Q: What chemical problem does this site pose?

A: The target, a bacterial homeodomain phBC6A51-type domain-containing protein, offers a largely helical surface where greasy side chains mingle with polar and charged ones. A binder has to cover the former while leaving the latter with water or a suitable partner. The structures and binding changes discussed here are a model's predictions, not observations.

Q: The target sequence is: MLNPTILKRQQQQKELLLQQLKKTPIIQIACEKIQLSRATYYRWRKEDTEFQQAIDQALSEGTKLINDLAESQLLTAIRNNKMPAIIFWLKHHHQNYSNKVQISGELKTQNQELSPEQENLMKQALRLAGLPEN

The starting design, a 93-residue minibinder, is: SEEEERAAARNRYVAQIVTQLLLAVLFPREDERSTPDGLETTIGVIEDAISLLQFILENVKDLTPELISLIRSVIRLFRRQRERVRRRLAALQ

Co-folded model of the target and the binder:
């Protein structure tokens, strides 16, 4: 039987994992972000029925959200400026769209003149995004 | 209220996506402008940008009328750009 100090630390780690799954409903990634070994996760899952049920509920809720609306994952990826990851994620989670995306991390911007229409739409997008227009 | 603040944050984040898509489509790489493979890549990027914008219109709730109008205008711009690139590709073949 584990002493009370060890049990308290384990419970804190279990809560961190559940909170991380609200942001990233993928066990392997969530474990990596909180530096928890997968072996420890599976041992806890087997030994702690309440933990198992909480994890399964979080994963089920995340799966439903992925199929209907990926707003929270889009917001997280935008905040981290991970546009290629957004496109890659949507390709793997939305069966209703043609999956012709080639994701390129090699895209570069150059200073180029925009047409009046292109410039106007860019300025509108920047204003609505709360970013500098010039 | 908290609900209004969350909607404003959601709209701001969607506008950031629109901005990133405009940058990706309007500022292609130099080598993507001149070869058939580069032009096909550019078409793919534009098609994926249109698909993402359509997904947003269909699935993200409580977008303001201003943002919806912007997204629709950007989709029209991207469709015209796609046709320009398709014509350039056909001219090389």
């Amino acid at each position: 039987m584990l002493n009370p100090t060890i049990l308290k630390r384990q419970q804190q780690q279990k809560e961190l994992l559940l909170q991380q799954l609200k942001k990233t409903p993928i066990i392997q990634i969530a474990c990596e972000k909180i530096q928890l070994s997968r072996a420890t996760y599976y041992r806890w899952r087997k030994e702690d029925t309440e933990f198992q049920q909480a994890i399964d509920q979080a994963l089920s809720e995340g799966t439903k959200l992925i199929n209907d609306l990926a707003e929270s994952q889009l917001l997280t990826a935008i905040r981290n400026n991970k546009m290629p990851a957004i496109i890659f994620w949507l390709k793997h989670h939305h069966q209703n769209y043609s999956n012709k995306v080639q994701i390129s991390g090699e895209l570069k911007t150059q200073n180029q003149e925009l047409s009046p229409e292109q410039e106007n739409l860019m300025k509108q997008a920047l204003r609505l995004a709360g970013l500098p227009e010039n | 209220s908290e609900e209004e603040e969350r909607a404003a944050a959601r709209n701001r984040y969607v506008a950031q996506i629109v901005t990133q898509l405009l940058l990706a489509v309007l500022f292609p790489r130099e080598d993507e402008r001149s070869t058939p493979d580069g032009l096909e890549t550019t078409i793919g990027v534009i098609e994926d940008a249109i698909s993402l914008l359509q997904f947003i219109l269909e699935n993200v709730k409580d977008l303001t009328p201003e943002l919806i109008s912007l997204i629709r205008s950007v989709i029209r711009l991207f469709r015209r750009q796609r046709e320009r690139v398709r014509r350039r590709l056909a001219a090389l073949q």

The first round is T19->V. In binder helix 1, T19 rests on the target's L126. What happens?

A: The mutation is predicted to boost binding, and it becomes the running best. The pose shifts, and V19 touches the target's A125 as well as L126. Valine swaps threonine's hydroxyl for a methyl, which probably suits these nonpolar neighbours.

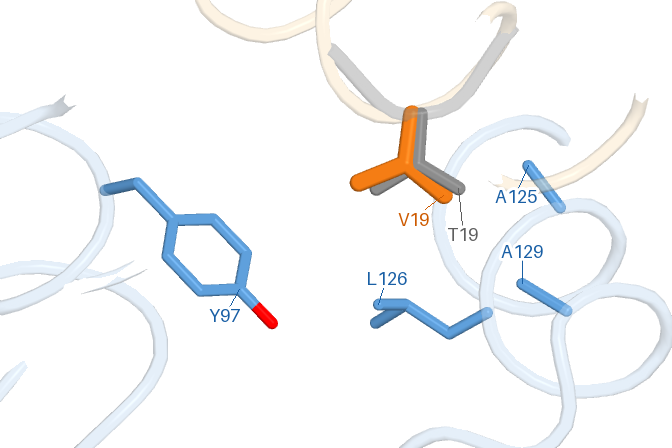
T19->V near target A125, L126 and A129, with the old binder laid onto the new pose, the old side chain gray, the new one orange and target residues blue. In every panel, a dashed line is a polar contact in that particular model; the description keeps to bonds found in a majority of the models.

Q: Further along helix 1, L22 leans on the target's M122. What about L22->I?

A: This design is less likely to bind, by the model, and is set aside. I22 still meets M122, but the pose moves. Isoleucine branches next to the backbone, which may fit less comfortably here.

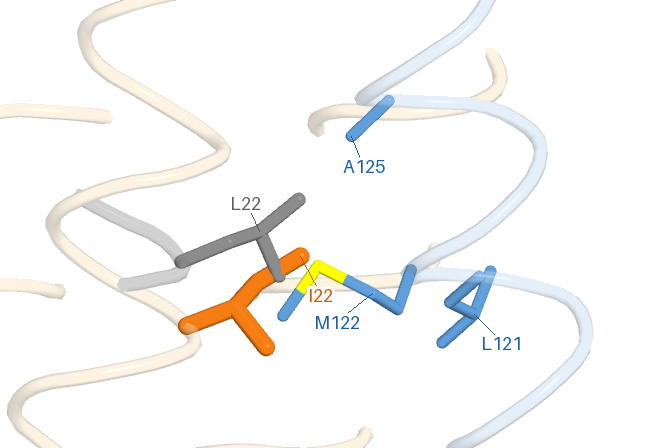
L22->I beside target L121, M122 and A125.

Q: V18, in the same helix, only grazes the target's A125. How does V18->W fare?

A: It is predicted to diminish binding sharply and is dropped. The model cannot place the binder confidently, so no new contacts can be trusted. One guess is that tryptophan is too bulky for the space.

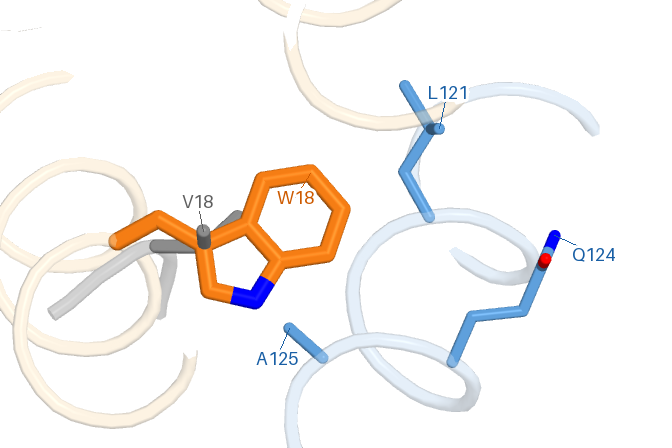
V18->W with target L121, Q124 and A125.

Q: In binder helix 2, F55 lies against the target's T63. What does F55->M do?

A: It is predicted to be helpful and joins V19 in the running best. M55 reaches the target's L59 and S60 along with T63. As the pose shifts, binder R6 gains hydrogen bonds to the target backbone at N67 and L69, though binder E5 approaches the like-charged target E71. A flexible chain may settle against this helix more easily than a rigid ring.

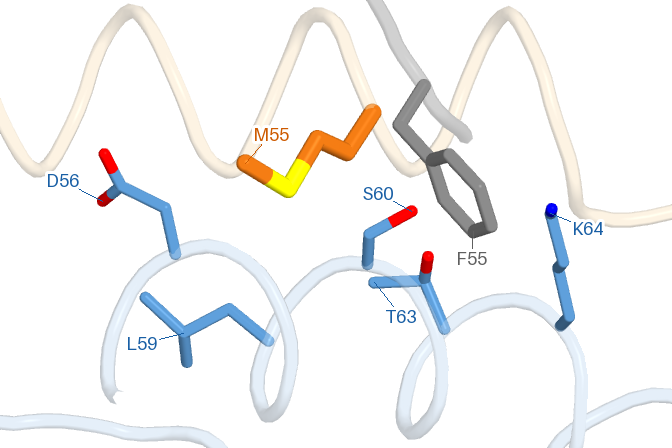
F55->M alongside target L59, S60 and T63.

Q: Q20, in binder helix 1, touches the target's I26 and I29 and hydrogen-bonds to its backbone at N81. And with Q20->H?

A: Binding is predicted to diminish, so glutamine stays. H20 contacts target I29, M83 and I86 but lacks the N81 bond. Binder L23 gains target W89, while binder R6 loses its bond to target N67 and binder Y13 leaves target A77. A ring probably cannot reproduce the reach of the slender amide.

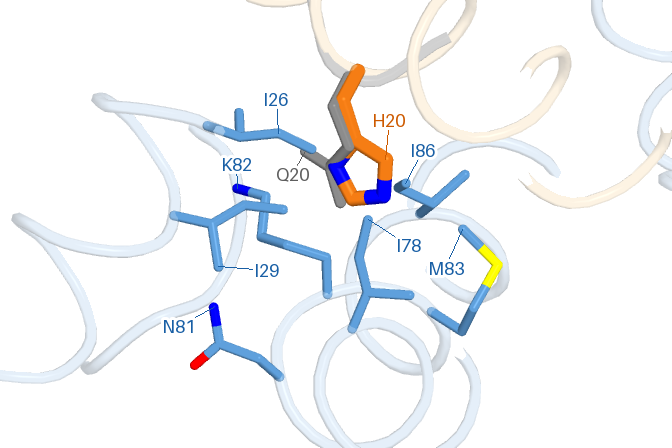
Q20->H among target I26, I29, N81, M83 and I86.

Q: R29 sits in a binder loop, just brushing the target's R38. What comes of R29->A?

A: It is predicted to be harmless but no help, and the running best stands. A29 is just as marginal a neighbour. Removing a positive charge near an arginine might seem useful, but the pair probably interacts too little to matter.

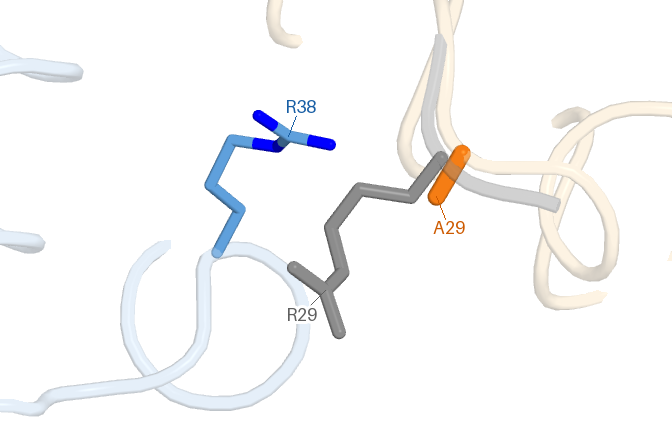
R29->A near target R38.

Q: Binder I17, in helix 1, now rests on the target's I26. How about I17->V?

A: The model makes this version less likely to bind, and it is not kept. V17 still touches I26, and binder V18 gains contact with target A125, so the contacts do not explain the drop. Losing a carbon may leave the nonpolar fit looser.

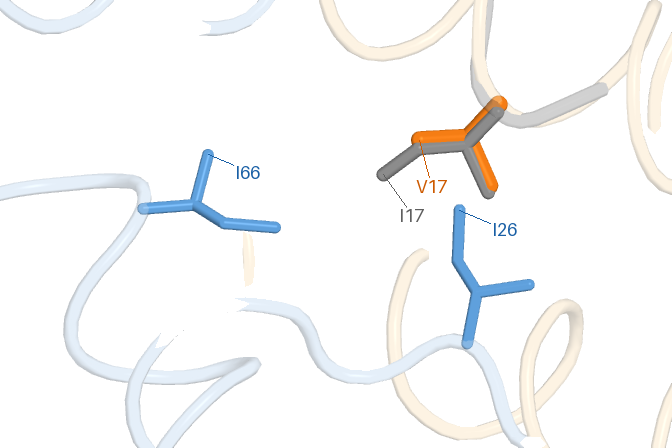
I17->V with target I26 and I66.

Q: V60, in the loop after binder helix 2, nestles against the target's T63 and I66. What does V60->I bring?

A: It is predicted to be harmful and is discarded. I60 keeps target I66 but trades T63 for N67. Binder R6 and R10 lose their hydrogen bonds to the target backbone at N67, and R6 also loses the one at L69. The extra carbon may disturb that neighbouring network.

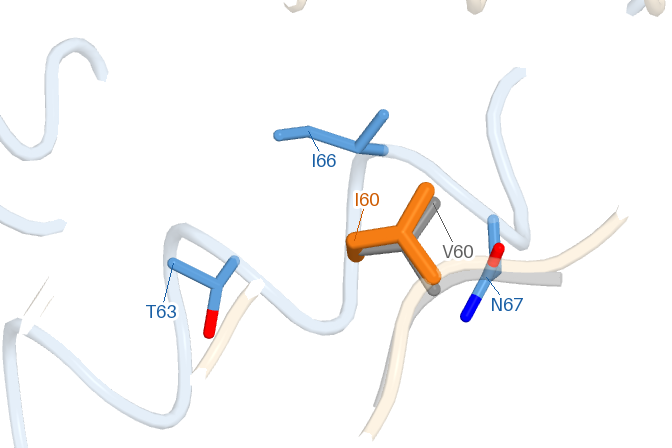
V60->I beside target T63, I66 and N67.

Q: In the loop after binder helix 1, F27 contacts the target's L114. What about F27->Y?

A: Predicted binding is essentially unchanged, so phenylalanine remains. Y27 keeps L114 and adds the target's F88 and H92, while binder V18 meets target A125. The shared ring probably does the useful work, and more contacts need not mean a better design.

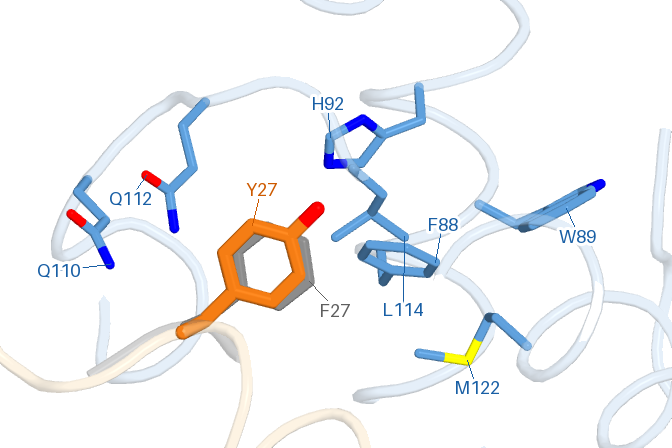
F27->Y with target F88, H92 and L114.

Q: R6, early in binder helix 1, hydrogen-bonds to the target backbone at N67, D68 and L69. What follows from R6->E?

A: The charge reversal is predicted to diminish binding and goes no further. E6 hardly reaches L69. Among other rearrangements, binder A9 and Y13 lose target L74 and A77, and binder R12 nears the like-charged target R79. Glutamate cannot donate hydrogen bonds to backbone carbonyls, and the target's acidic D68 and E71 probably repel it.

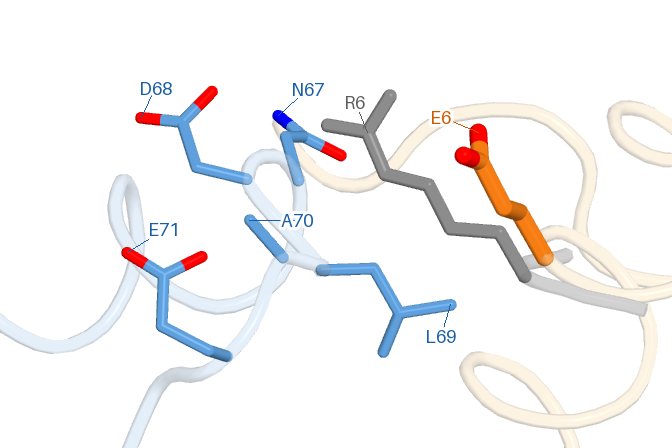
R6->E near target N67, D68, L69 and E71.

Q: Back to binder V60 and its contacts with target T63 and I66. How does V60->Q do?

A: It is less likely to bind, by the model, so valine stays. Q60 touches I66 and hydrogen-bonds to target N67, but binder R6 again loses its backbone bonds to N67 and L69. Both larger replacements, greasy or polar, give up T63, which suggests that size is the difficulty.

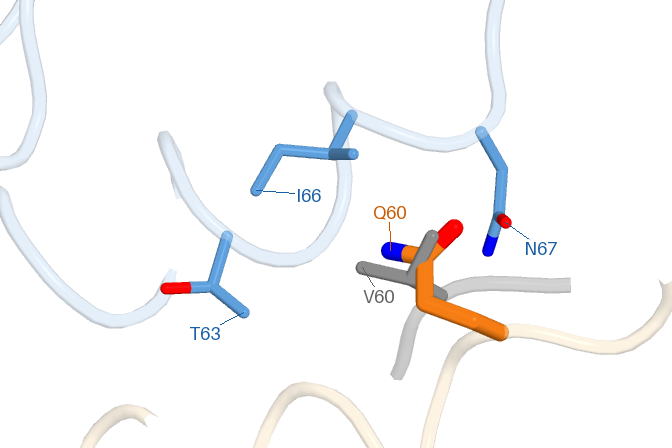
V60->Q beside target T63, I66 and N67.

Q: Binder Q20 still has target I26, I29 and the N81 backbone as partners. What happens with Q20->Y?

A: This mutation is predicted to be harmful and is left behind. Y20 spreads over target I26, Q28, I29 and I86, and new contacts appear elsewhere, including a hydrogen bond from binder Q16 to the target backbone at A129. Yet the N81 bond disappears, as do binder R6's bonds to target N67 and L69. As with histidine, a ring seems to gain local contact at the expense of the wider fit.

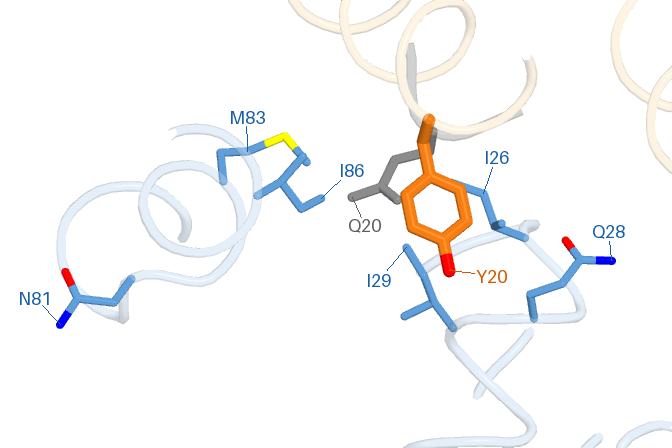
Q20->Y among target I26, Q28, I29, N81 and I86.

Q: Returning to binder L22, against the target's M122, what does L22->M give?

A: It is predicted to be harmless, with no real gain, and leucine is retained. M22 touches target L121 as well as M122. Leucine and methionine both lack isoleucine's branch next to the backbone, which supports the idea that shape matters here.

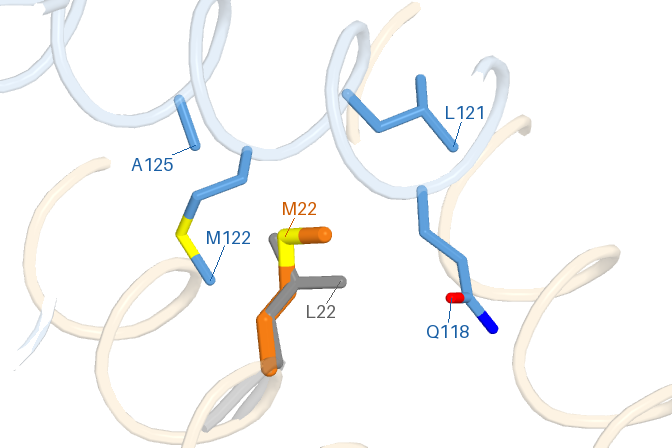
L22->M with target L121, M122 and A125.

Q: L52, in binder helix 2, makes only glancing contact with the target's P25 and T63. What about L52->S?

A: It is predicted to boost binding greatly and enters the running best alongside V19 and M55. The pose shifts, and S52 sits against target I26. Binder R6 and R10 now lie against target E71, with R10 forming a salt bridge. R6 gives up its backbone bonds to target N67 and L69, and binder E5 moves away from E71. The smaller side chain may let the whole binder seat differently, so the benefit need not come from serine's own contact.

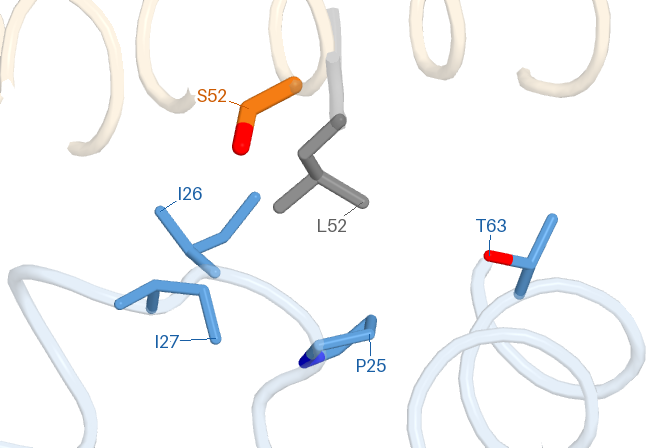
L52->S near target P25, I26, I27 and T63.

Q: Binder R10, in helix 1, now touches target A70 and E71 and holds that salt bridge. What does R10->M do?

A: The design is about as likely to bind as before, by the model, so the running best keeps arginine. M10 contacts target N67 and A70, and binder Y13 picks up target L74. Nonpolar contact may make up for the lost bridge, which appears dispensable.

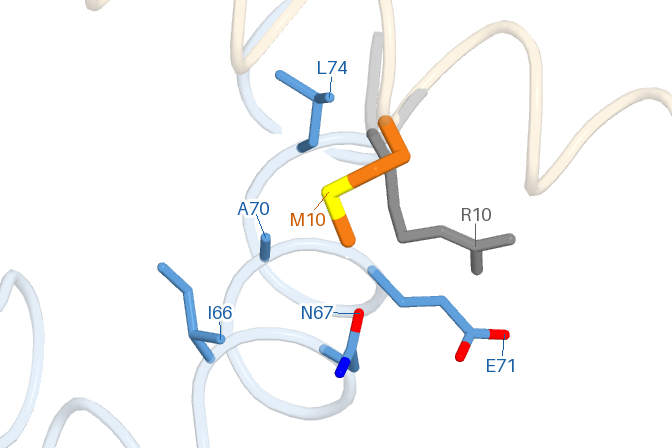
R10->M with target N67, A70 and E71.

Q: K61, in the loop before binder helix 3, touches the target's N67 and hydrogen-bonds to it through its own backbone. And K61->P?

A: Proline is predicted to diminish binding and is not adopted. P61 still touches N67, but the hydrogen bond is gone, and binder L21 loses target Q28. Proline has no backbone NH to donate and restricts the loop's shape, and either could account for the result.

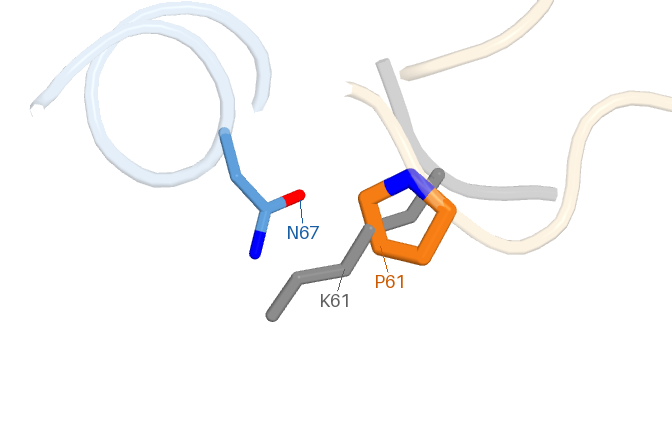
K61->P beside target N67.

Q: E66, in binder helix 3, forms a salt bridge with the target's R127 and rests on its L128. How does E66->D turn out?

A: The predicted effect is neutral, and glutamate stays. The shorter D66 loses the bridge and scarcely meets L128, while binder L70 gains contact with L128. That may compensate, or the bridge may contribute little.

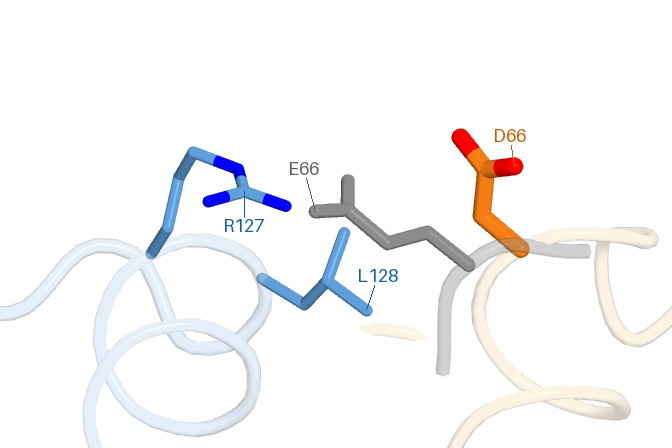
E66->D near target R127 and L128.

Q: L23, in binder helix 1, lies against the target's M122. What is the result of L23->T?

A: It is predicted to be harmless without improving anything, so it is not carried forward. T23 only skims M122, and binder R29 drifts near the like-charged target R38. Perhaps binder L22 covers M122 well enough by itself.

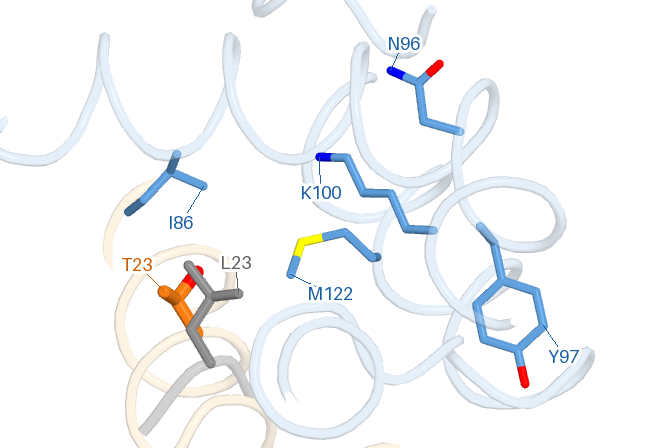
L23->T with target Y97, K100 and M122.

Q: Which design comes out best overall?

A: The one carrying T19->V/L52->S/F55->M. By the model, it is far more likely to bind than the start, and its interface is predicted with confidence.

Its sequence is: SEEEERAAARNRYVAQIVVQLLLAVLFPREDERSTPDGLETTIGVIEDAISSLQMILENVKDLTPELISLIRSVIRLFRRQRERVRRRLAALQ

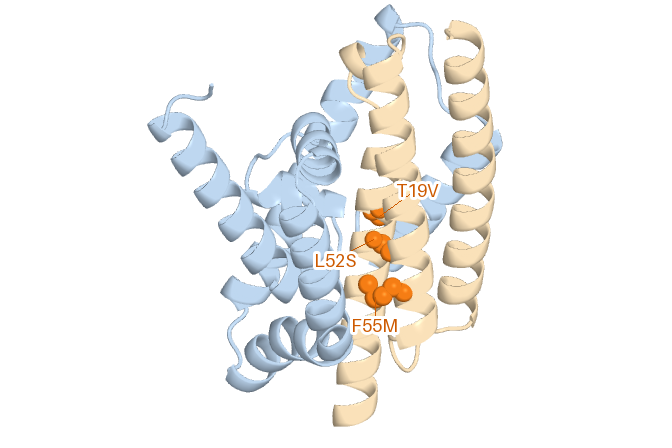
The whole final complex, with the target pale blue, the binder pale orange and side chains that differ from the start shown as orange spheres.

Q: What does this target want from a binder?

A: The predictions favor nonpolar coverage of the target stretch from L114 to A129. Binder V19, L22, L26 and F27 supply it from one side, and L67, L70 and L77 from helix 3, although of these only positions 19, 22 and 27 were varied. Valine is preferred to threonine at 19, leucine or methionine suits 22, and either phenylalanine or tyrosine serves at 27.

Around the target's I26, I29 and T63 to N67, they favor isoleucine at binder position 17, glutamine at 20, a small serine at 52, flexible methionine at 55, compact valine at 60 and a backbone able to hydrogen-bond at 61. Arginine is preferred to glutamate at binder 6, near the target's E71. Several of these preferences come from before the L52->S pose shift, so they are less certain in the final arrangement. Binder D48 also hydrogen-bonds to target Y42, and binder E32 and R80 pair with target R38 and E117, but their worth is untested.

Binder positions 10, 23, 29 and 66 look tolerant, even where a salt bridge is lost. The predictions argue against tryptophan at 18, rings at 20, isoleucine at 22, shortening at 17, extra bulk at 60, proline at 61 and negative charge at 6.